An arginine on a β-strand stands out in this site, a long, positively charged side chain in a patch of strands and helices rich in aromatic and acidic residues. It belongs to our target, a bacterial NIPSNAP domain-containing protein, and our binder is a nanobody. Every structure and every effect on binding here comes from computation, with no experiment behind it.

Target sequence: MIIERLTFHVKYGQGDALLGVIREFSKKFASELTGSNNGFRVCTDQTGPMFTVTWDTEFPNLKTWADFEEKSQSVFAREDWQAWFAKMQPLVERGERQLLSVVDM

Starting nanobody: QVQLQESGGGLVQAGGSLRLSCAASGSTSGINIMGWYRQAPGKQRELVAVIVGDDTHYADSVKGRFTISRDNAKNTVYLQMDSLRPEDTAVYYCNAHDSRDVFAQYWGQGTQVTVSS

Folding the sequences together gives this model.
């Protein structure tokens, strides 16, 4: 199990706006990119720096993640995705990406 | 900004070996995922290998023949290609992801590998 974690450092007071934009992504693009992936999760930080949003996507293995990344290149070139990104980008100060291996205990 | 430069391609006979290199320059401190893709004429670009920390992944067609490795001190990723086949003929592209810009990917210009029978 692989988790791709995107961490967004959101501009002060823009947390709810970013969540709305992410919900729009879920409706428009998520099924196309992931097919039947049900491991999509968005969280806000309860104890860390304020205005932090994490966006996790689960993949069965590294190959499935790599196939997703390759497919995403054509989606990111499309005007509908670029229009969505233009709404999202001004709400965040910066983003971070991690690729995590889940350890079975 | 990150620039990727591939080298090490060329012409080789089937059964031979090549080592590709990809040097990353610029603001490389956030680069945590690097990989190799290839594109043969008339085909879609496909993943060959990826390295994430110490974890590696290979396409089934190259598993056991190709080895990806990374030299963090040189900001360089390598692809050791052994037991080469004519089907491995393609342009090989280096790819990198930045942990600080979650939508940014960087691509090299590619290096030609030609395997003759």
């Amino acid at each position: 199990m692989i988790i791709e974690r995107l961490t967004f450092h959101v501009k002060y007071g823009q947390g709810d706006a970013l969540l709305g934009v992410i919900r729009e992504f879920s409706k428009k693009f998520a099924s196309e990119l992931t097919g039947s992936n049900n491991g999509f999760r968005v969280c806000t930080d309860q104890t860390g720096p304020m205005f932090t949003v994490t966006w996790d996507t689960e993949f069965p293995n590294l190959k499935t993640w790599a196939d997703f990344e390759e497919k995403s290149q054509s989606v990111f070139a499309r005007e509908d995705w670029q229009a969505w990104f233009a709404k999202m980008q001004p709400l965040v100060e910066r983003g971070e990406r991690q690729l995590l291996s889940v350890v079975d205990m | 900004q990150v620039q990727l430069q591939e080298s090490g391609g060329g012409l080789v006979q089937a059964g031979g070996s090549l080592r590709l290199s990809c040097a990353a320059s610029g603001s490389t401190s956030g680069i945590n995922i690097m990989g190799w893709y290839r594109q043969a004429p008339g085909k879609q670009r496909e993943l060959v290998a990826v390295i994430v920390g110490d974890d590696t992944h290979y396409a089934d067609s190259v598993k056991g023949r190709f080895t990806i490795s990374r030299d963090n001190a040189k900001n360089t990723v390598y692809l050791q290609m052994d037991s080469l086949r004519p089907e491995d003929t393609a342009v090989y592209y280096c790819n990198a992801h930045d942990s600080r810009d979650v939508f940014a990917q960087y691509w090299g210009q590619g290096t030609q590998v030609t395997v003759s029978s």

Residues are numbered sequentially along each chain, without an antibody numbering scheme. Changes are always to the nanobody, and each mutant is built on and compared with the current lead, at first the starting design.

## Mutant 1: position 105

Weaker or stronger: the binder with Q105R, in CDR3?

Result: Much stronger, by prediction. The starting design has no reliable pose, but now the nanobody settles onto the target. Its R105 forms a salt bridge with target E69 and lies against F76. Arginine suits an acid beside an aromatic ring, which apparently outweighs the nearby positive charge of target R97. This mutant becomes the current lead.

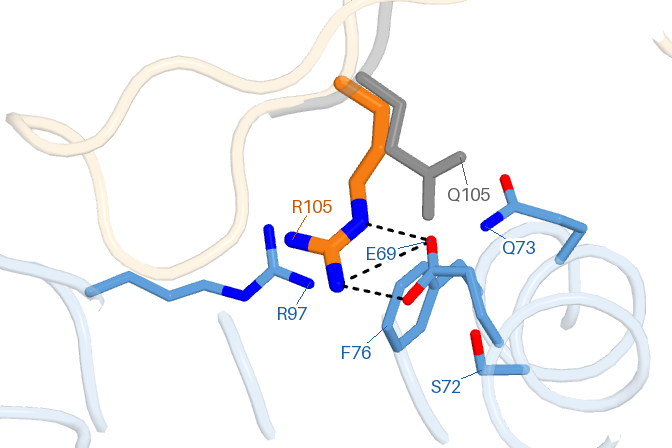
Q105R near target E69, Q73, F76 and R97, with the old side chain gray, the new one orange and target residues blue. In every panel, a dashed line is a polar contact in that particular model; a bond that most other predictions lack is treated as absent in the text.

## Mutant 2: positions 32 and 57

Is the effect of N32H+H57Y on affinity positive, negative, or null?

Result: Negative, in the model. In CDR1, N32 grazes target R97, whereas H32 makes no lasting contact. In CDR2, tyrosine rests on target L62, K63 and A66 just as histidine does. These small differences do not explain the decline, and we cannot assign it to either change. The lead stays.

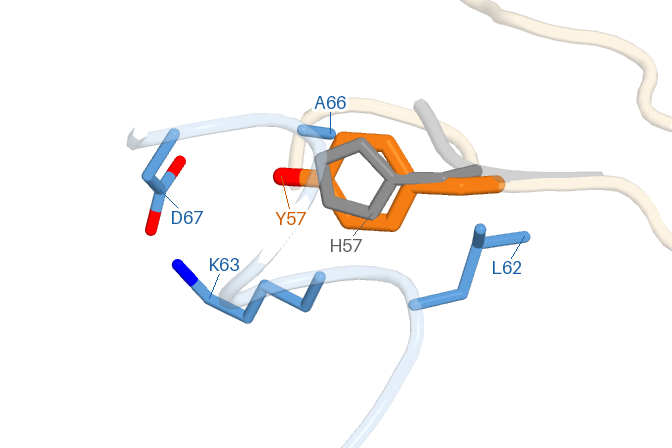
H57Y beside target L62, K63, A66 and D67.

## Mutant 3: positions 32 and 105

Suppose the current lead acquires N32K+R105Q. Which way does predicted binding move?

Result: Sharply downward, most likely. No dependable pose remains. Restoring glutamine removes the group that pairs with target E69 and covers F76, a plausible cause given how the starting design behaves. Lysine at 32 might also repel target R97, but its share is unknown. We keep the lead.

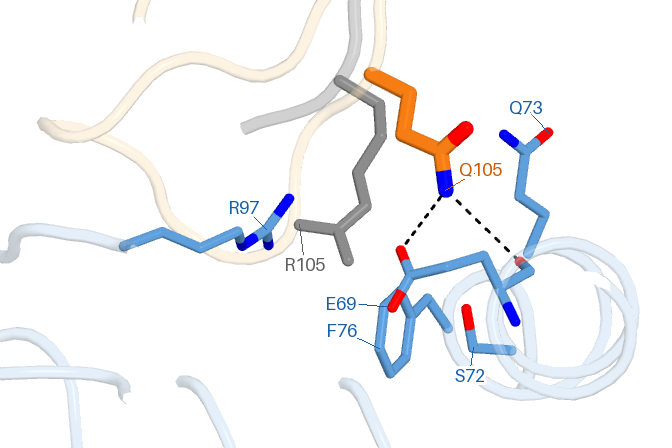
R105Q near target E69, Q73, F76 and R97.

## Mutant 4: position 99

Would S99D, in CDR3, be a step backward for this binder?

Result: No, a predicted step forward. Serine holds target R97 only through a hydrogen bond between backbones. Aspartate keeps that bond, packs against the arginine and adds a salt bridge, the likely source of the gain. Binder V102 also gains a backbone bond to target G95, though a few packing contacts elsewhere disappear. S99D joins the lead.

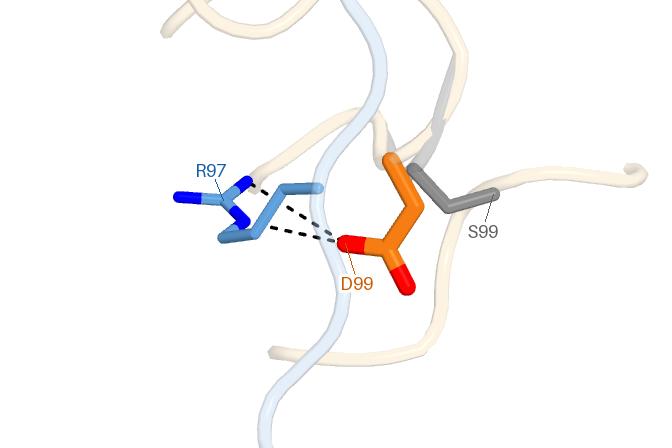
S99D beside target R97.

## Mutant 5: positions 97 and 100

Weaker or stronger: the binder with H97L+R100L, both in CDR3?

Result: Stronger, as computed. Binder L97 gives up histidine's hydrogen bond to target R97 but still nestles against W65, E69 and R97. Position 100 only brushes target G95 and E96, before and after. Nearby, binder D98 gains a backbone hydrogen bond to target R97, V102 packs against that arginine, and F103 reaches target V92. The loop may simply seat better, though neither change can take the credit alone. Both are carried forward.

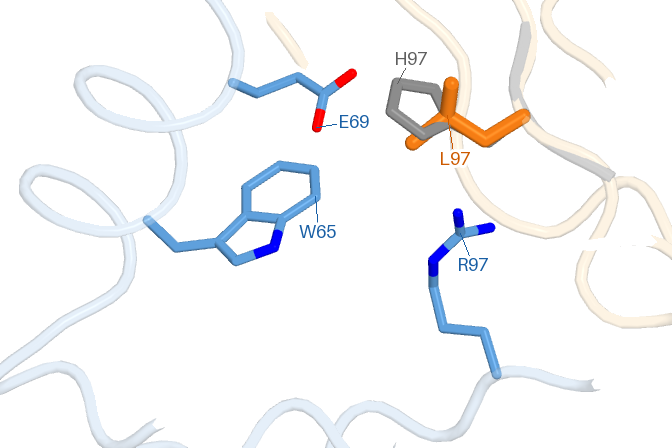
H97L among target W65, E69 and R97.

## Mutant 6: position 101

Is the effect of D101Y, in CDR3, positive, negative, or null?

Result: Strongly negative, by prediction. The aspartate hardly meets target G95, yet with tyrosine the nanobody has no reliable pose. So faint a contact cannot explain this. Perhaps D101 helps shape the loop, and it stays in the lead.

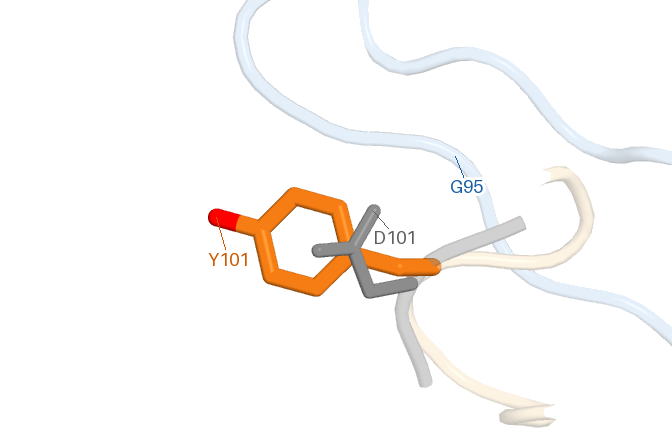
D101Y laid onto the current lead's pose, near target G95.

## Mutant 7: position 29

If the current lead acquires S29F, in CDR1, where does modelled binding go?

Result: Probably nowhere; it stays about flat. Neither serine nor phenylalanine keeps a steady contact with the target, so the added ring seems to have nothing to bury itself against. The change is not kept.

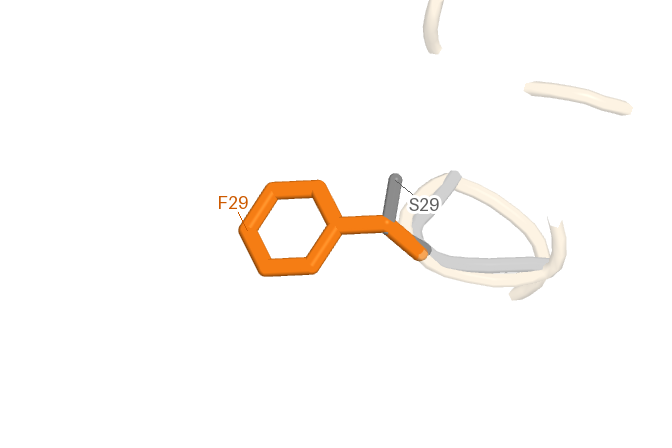
S29F, with no target residue close enough to draw.

## Mutant 8: position 33

Would I33L, in CDR1, be a step backward?

Result: Yes, predicted binding worsens. Isoleucine spans target W65 and L99, while leucine touches only W65. Binder V52 picks up target L62, evidently without making up the loss. The two side chains are isomers, so the position of the branch appears to matter here. I33 stays.

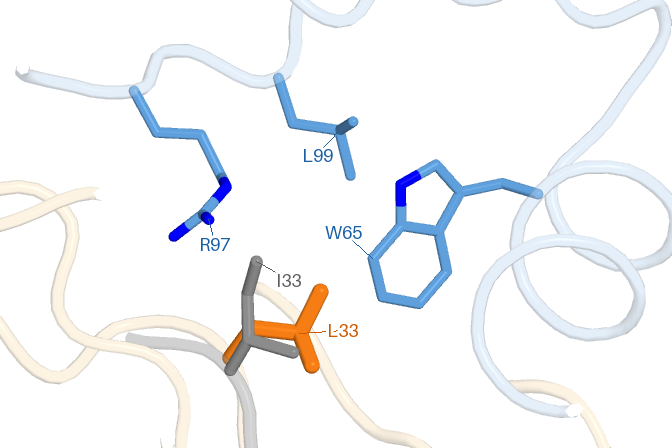
I33L near target W65, R97 and L99.

## Mutant 9: position 105

Weaker or stronger: the binder with R105G?

Result: Much weaker, in the model. Glycine merely skims target Q73, and both the salt bridge to E69 and the packing on F76 vanish. Binder L47 also loses its backbone hydrogen bond to target E70. This single change supports the inference that the arginine anchors the interface, and the lead keeps it.

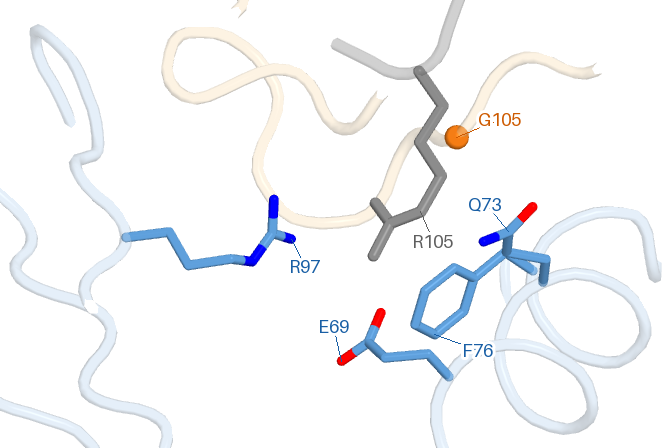
R105G near target E69, Q73, F76 and R97.

## Mutant 10: positions 28 and 100

Is the effect of T28I+L100H on affinity positive, negative, or null?

Result: Essentially null, as computed. Position 28, in CDR1, has no lasting target contact with either side chain, and histidine at 100 grazes target G95 and E96 as leucine does. Framework residue Y37 slips off target Q73 at little apparent cost. The lead is unchanged.

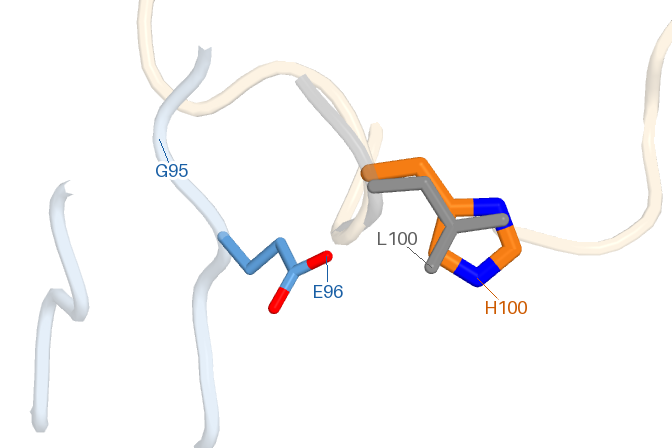
L100H beside target G95 and E96.

## Mutant 11: positions 102 and 103

Give the current lead V102L+F103Y, in CDR3. Which way is binding expected to move?

Result: Downward, most likely. Leucine keeps valine's backbone bonds to target G95 and R97 and most of its packing, including L6 and F8, but loses E96. Tyrosine keeps target F85 and M88 while trading F8 and V92 for W81. Binder D98 also loses its bond to target R97. Extra bulk or a polar hydroxyl may fit this greasy patch poorly, but we cannot tell which change is responsible. Neither is kept.

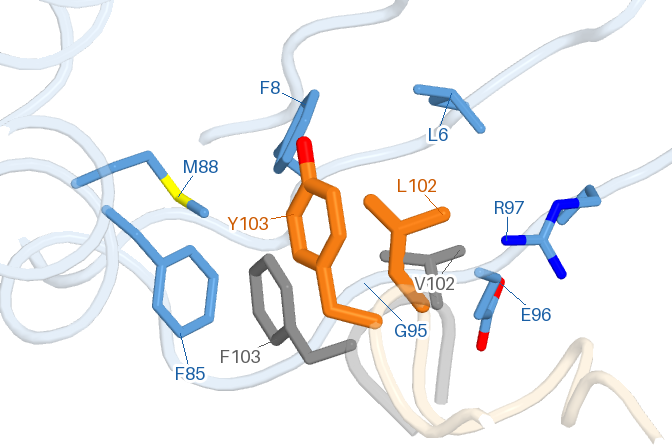
V102L+F103Y among target L6, F8, F85, M88, G95, E96 and R97.

## Mutant 12: positions 29 and 100

Would S29F+L100H be a step backward?

Result: No, the prediction is more like standing still. F29 again finds no steady partner, and H100 stays at the fringe of target G95 and E96. Binder D99 loses its packing on target R97 but retains the salt bridge. Both positions look tolerant, and the lead stands.

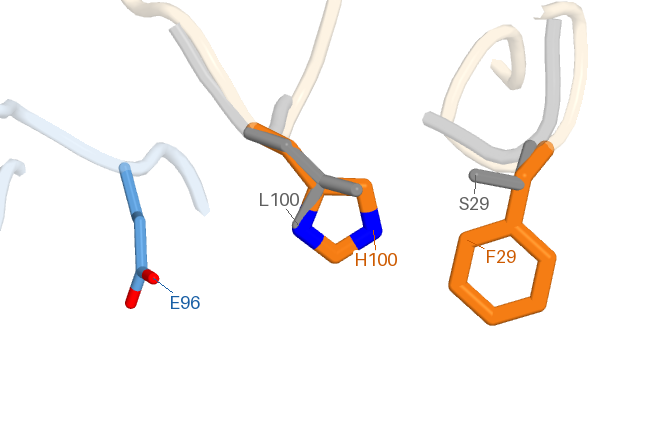
S29F+L100H, with target E96 drawn.

## Mutant 13: position 97

Weaker or stronger: the binder with L97K?

Result: Much weaker, by prediction. Lysine touches the same target residues, W65, E69 and R97, but the whole pose shifts. Binder I33 leaves target W65 and L99 for R97, and Y37 leaves E70. A new salt bridge from binder R45 to target E70 does not rescue it. A positive charge confined beside the target's arginine is a plausible cause, since histidine and leucine, both usually neutral, are accommodated. L97 stays.

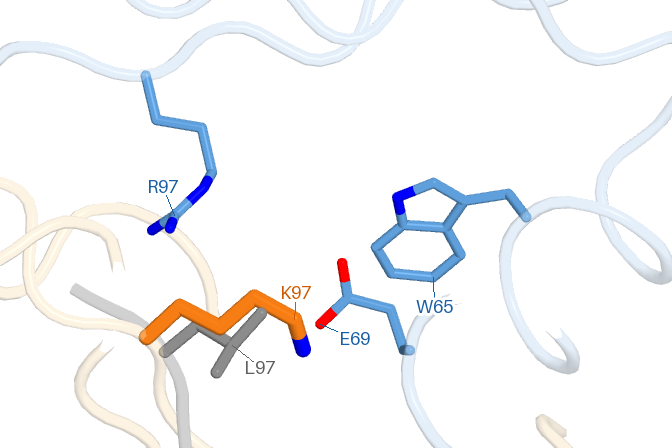
L97K among target W65, E69 and R97.

## Mutant 14: positions 33 and 105

Is the effect of I33L+R105K on affinity positive, negative, or null?

Result: Negative, in the model. L33 again loses target L99. Lysine preserves the salt bridge to target E69 but not the packing on F76, and binder Y37 loses target E70. Since I33L is unfavorable by itself, we cannot say what lysine costs, if anything. The lead holds.

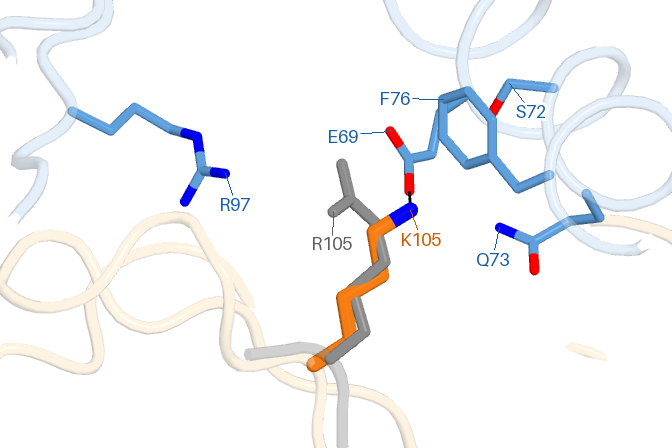
R105K near target E69, Q73, F76 and R97.

## Mutant 15: position 99

Suppose the current lead acquires D99F. Where does predicted binding go?

Result: Steeply downward, most likely. Aspartate holds target R97 by backbone bond, packing and salt bridge, while the phenylalanine mutant finds no convincing pose. Lost charge cannot be the whole explanation, because uncharged serine supports a pose in earlier leads. The ring's bulk may disrupt the backbone pairing. We keep D99.

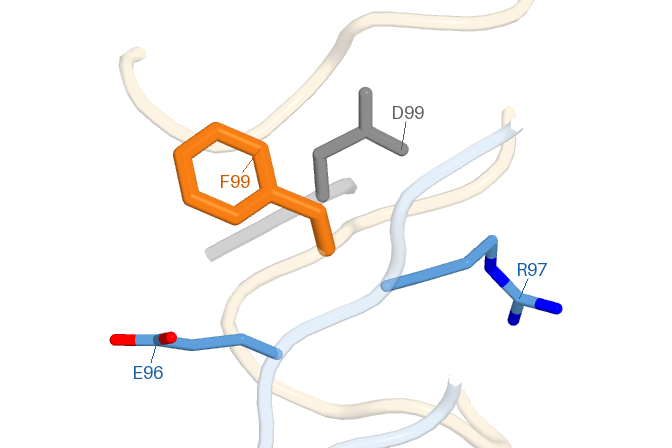
D99F near target E96 and R97.

## Mutant 16: position 98

Would D98W, in CDR3, be a step backward?

Result: Yes, computed binding worsens greatly. D98's only target contact is a backbone hydrogen bond with R97, yet tryptophan leaves the complex without a reliable pose. That contact says little about why. The small acidic side chain may support the loop's shape, and it remains in the lead.

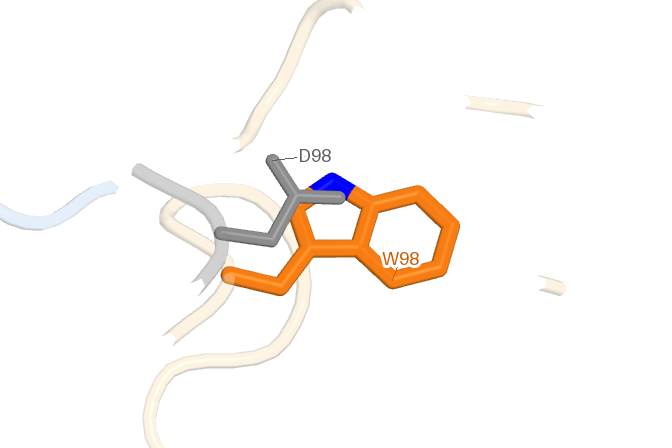
D98W, with no target residue close enough to draw.

## What this target wants

The best design overall is mutant 5, carrying H97L+S99D+R100L+Q105R. It is predicted to bind far better than the start, although confidence in its modelled interface is only moderate.

Final nanobody: QVQLQESGGGLVQAGGSLRLSCAASGSTSGINIMGWYRQAPGKQRELVAVIVGDDTHYADSVKGRFTISRDNAKNTVYLQMDSLRPEDTAVYYCNALDDLDVFARYWGQGTQVTVSS

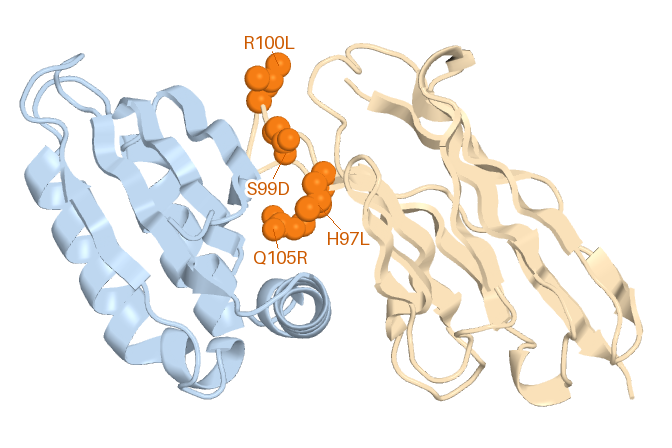
The final complex, with the target pale blue, the nanobody pale orange and side chains that differ from the start as orange spheres.

The predictions favor a CDR3 that answers two opposite charges: aspartate at binder 99 for target R97, and arginine at binder 105 for target E69 and the neighboring F76 ring. They also favor nonpolar side chains of particular shapes. Leucine at binder 97 and isoleucine at 33 lie against target W65, with I33 also reaching target L99. Binder V102 bonds to the backbone of target G95 and packs on L6 and F8, while F103 fits among target F8, F85, M88 and V92. Binder Y37, L47, V52, H57 and W107 complete the contact surface, mostly along a target helix.

The predictions argue against lysine at binder 97, leucine at 33, the loss of the long positive side chain at 105, and enlarging 102 and 103 together. They weigh heavily against aromatic replacements for the aspartates at 98, 99 and 101, even where those hardly engage the target. Binder positions 28, 29 and 100 appear to tolerate the changes tried, with no predicted gain over the lead.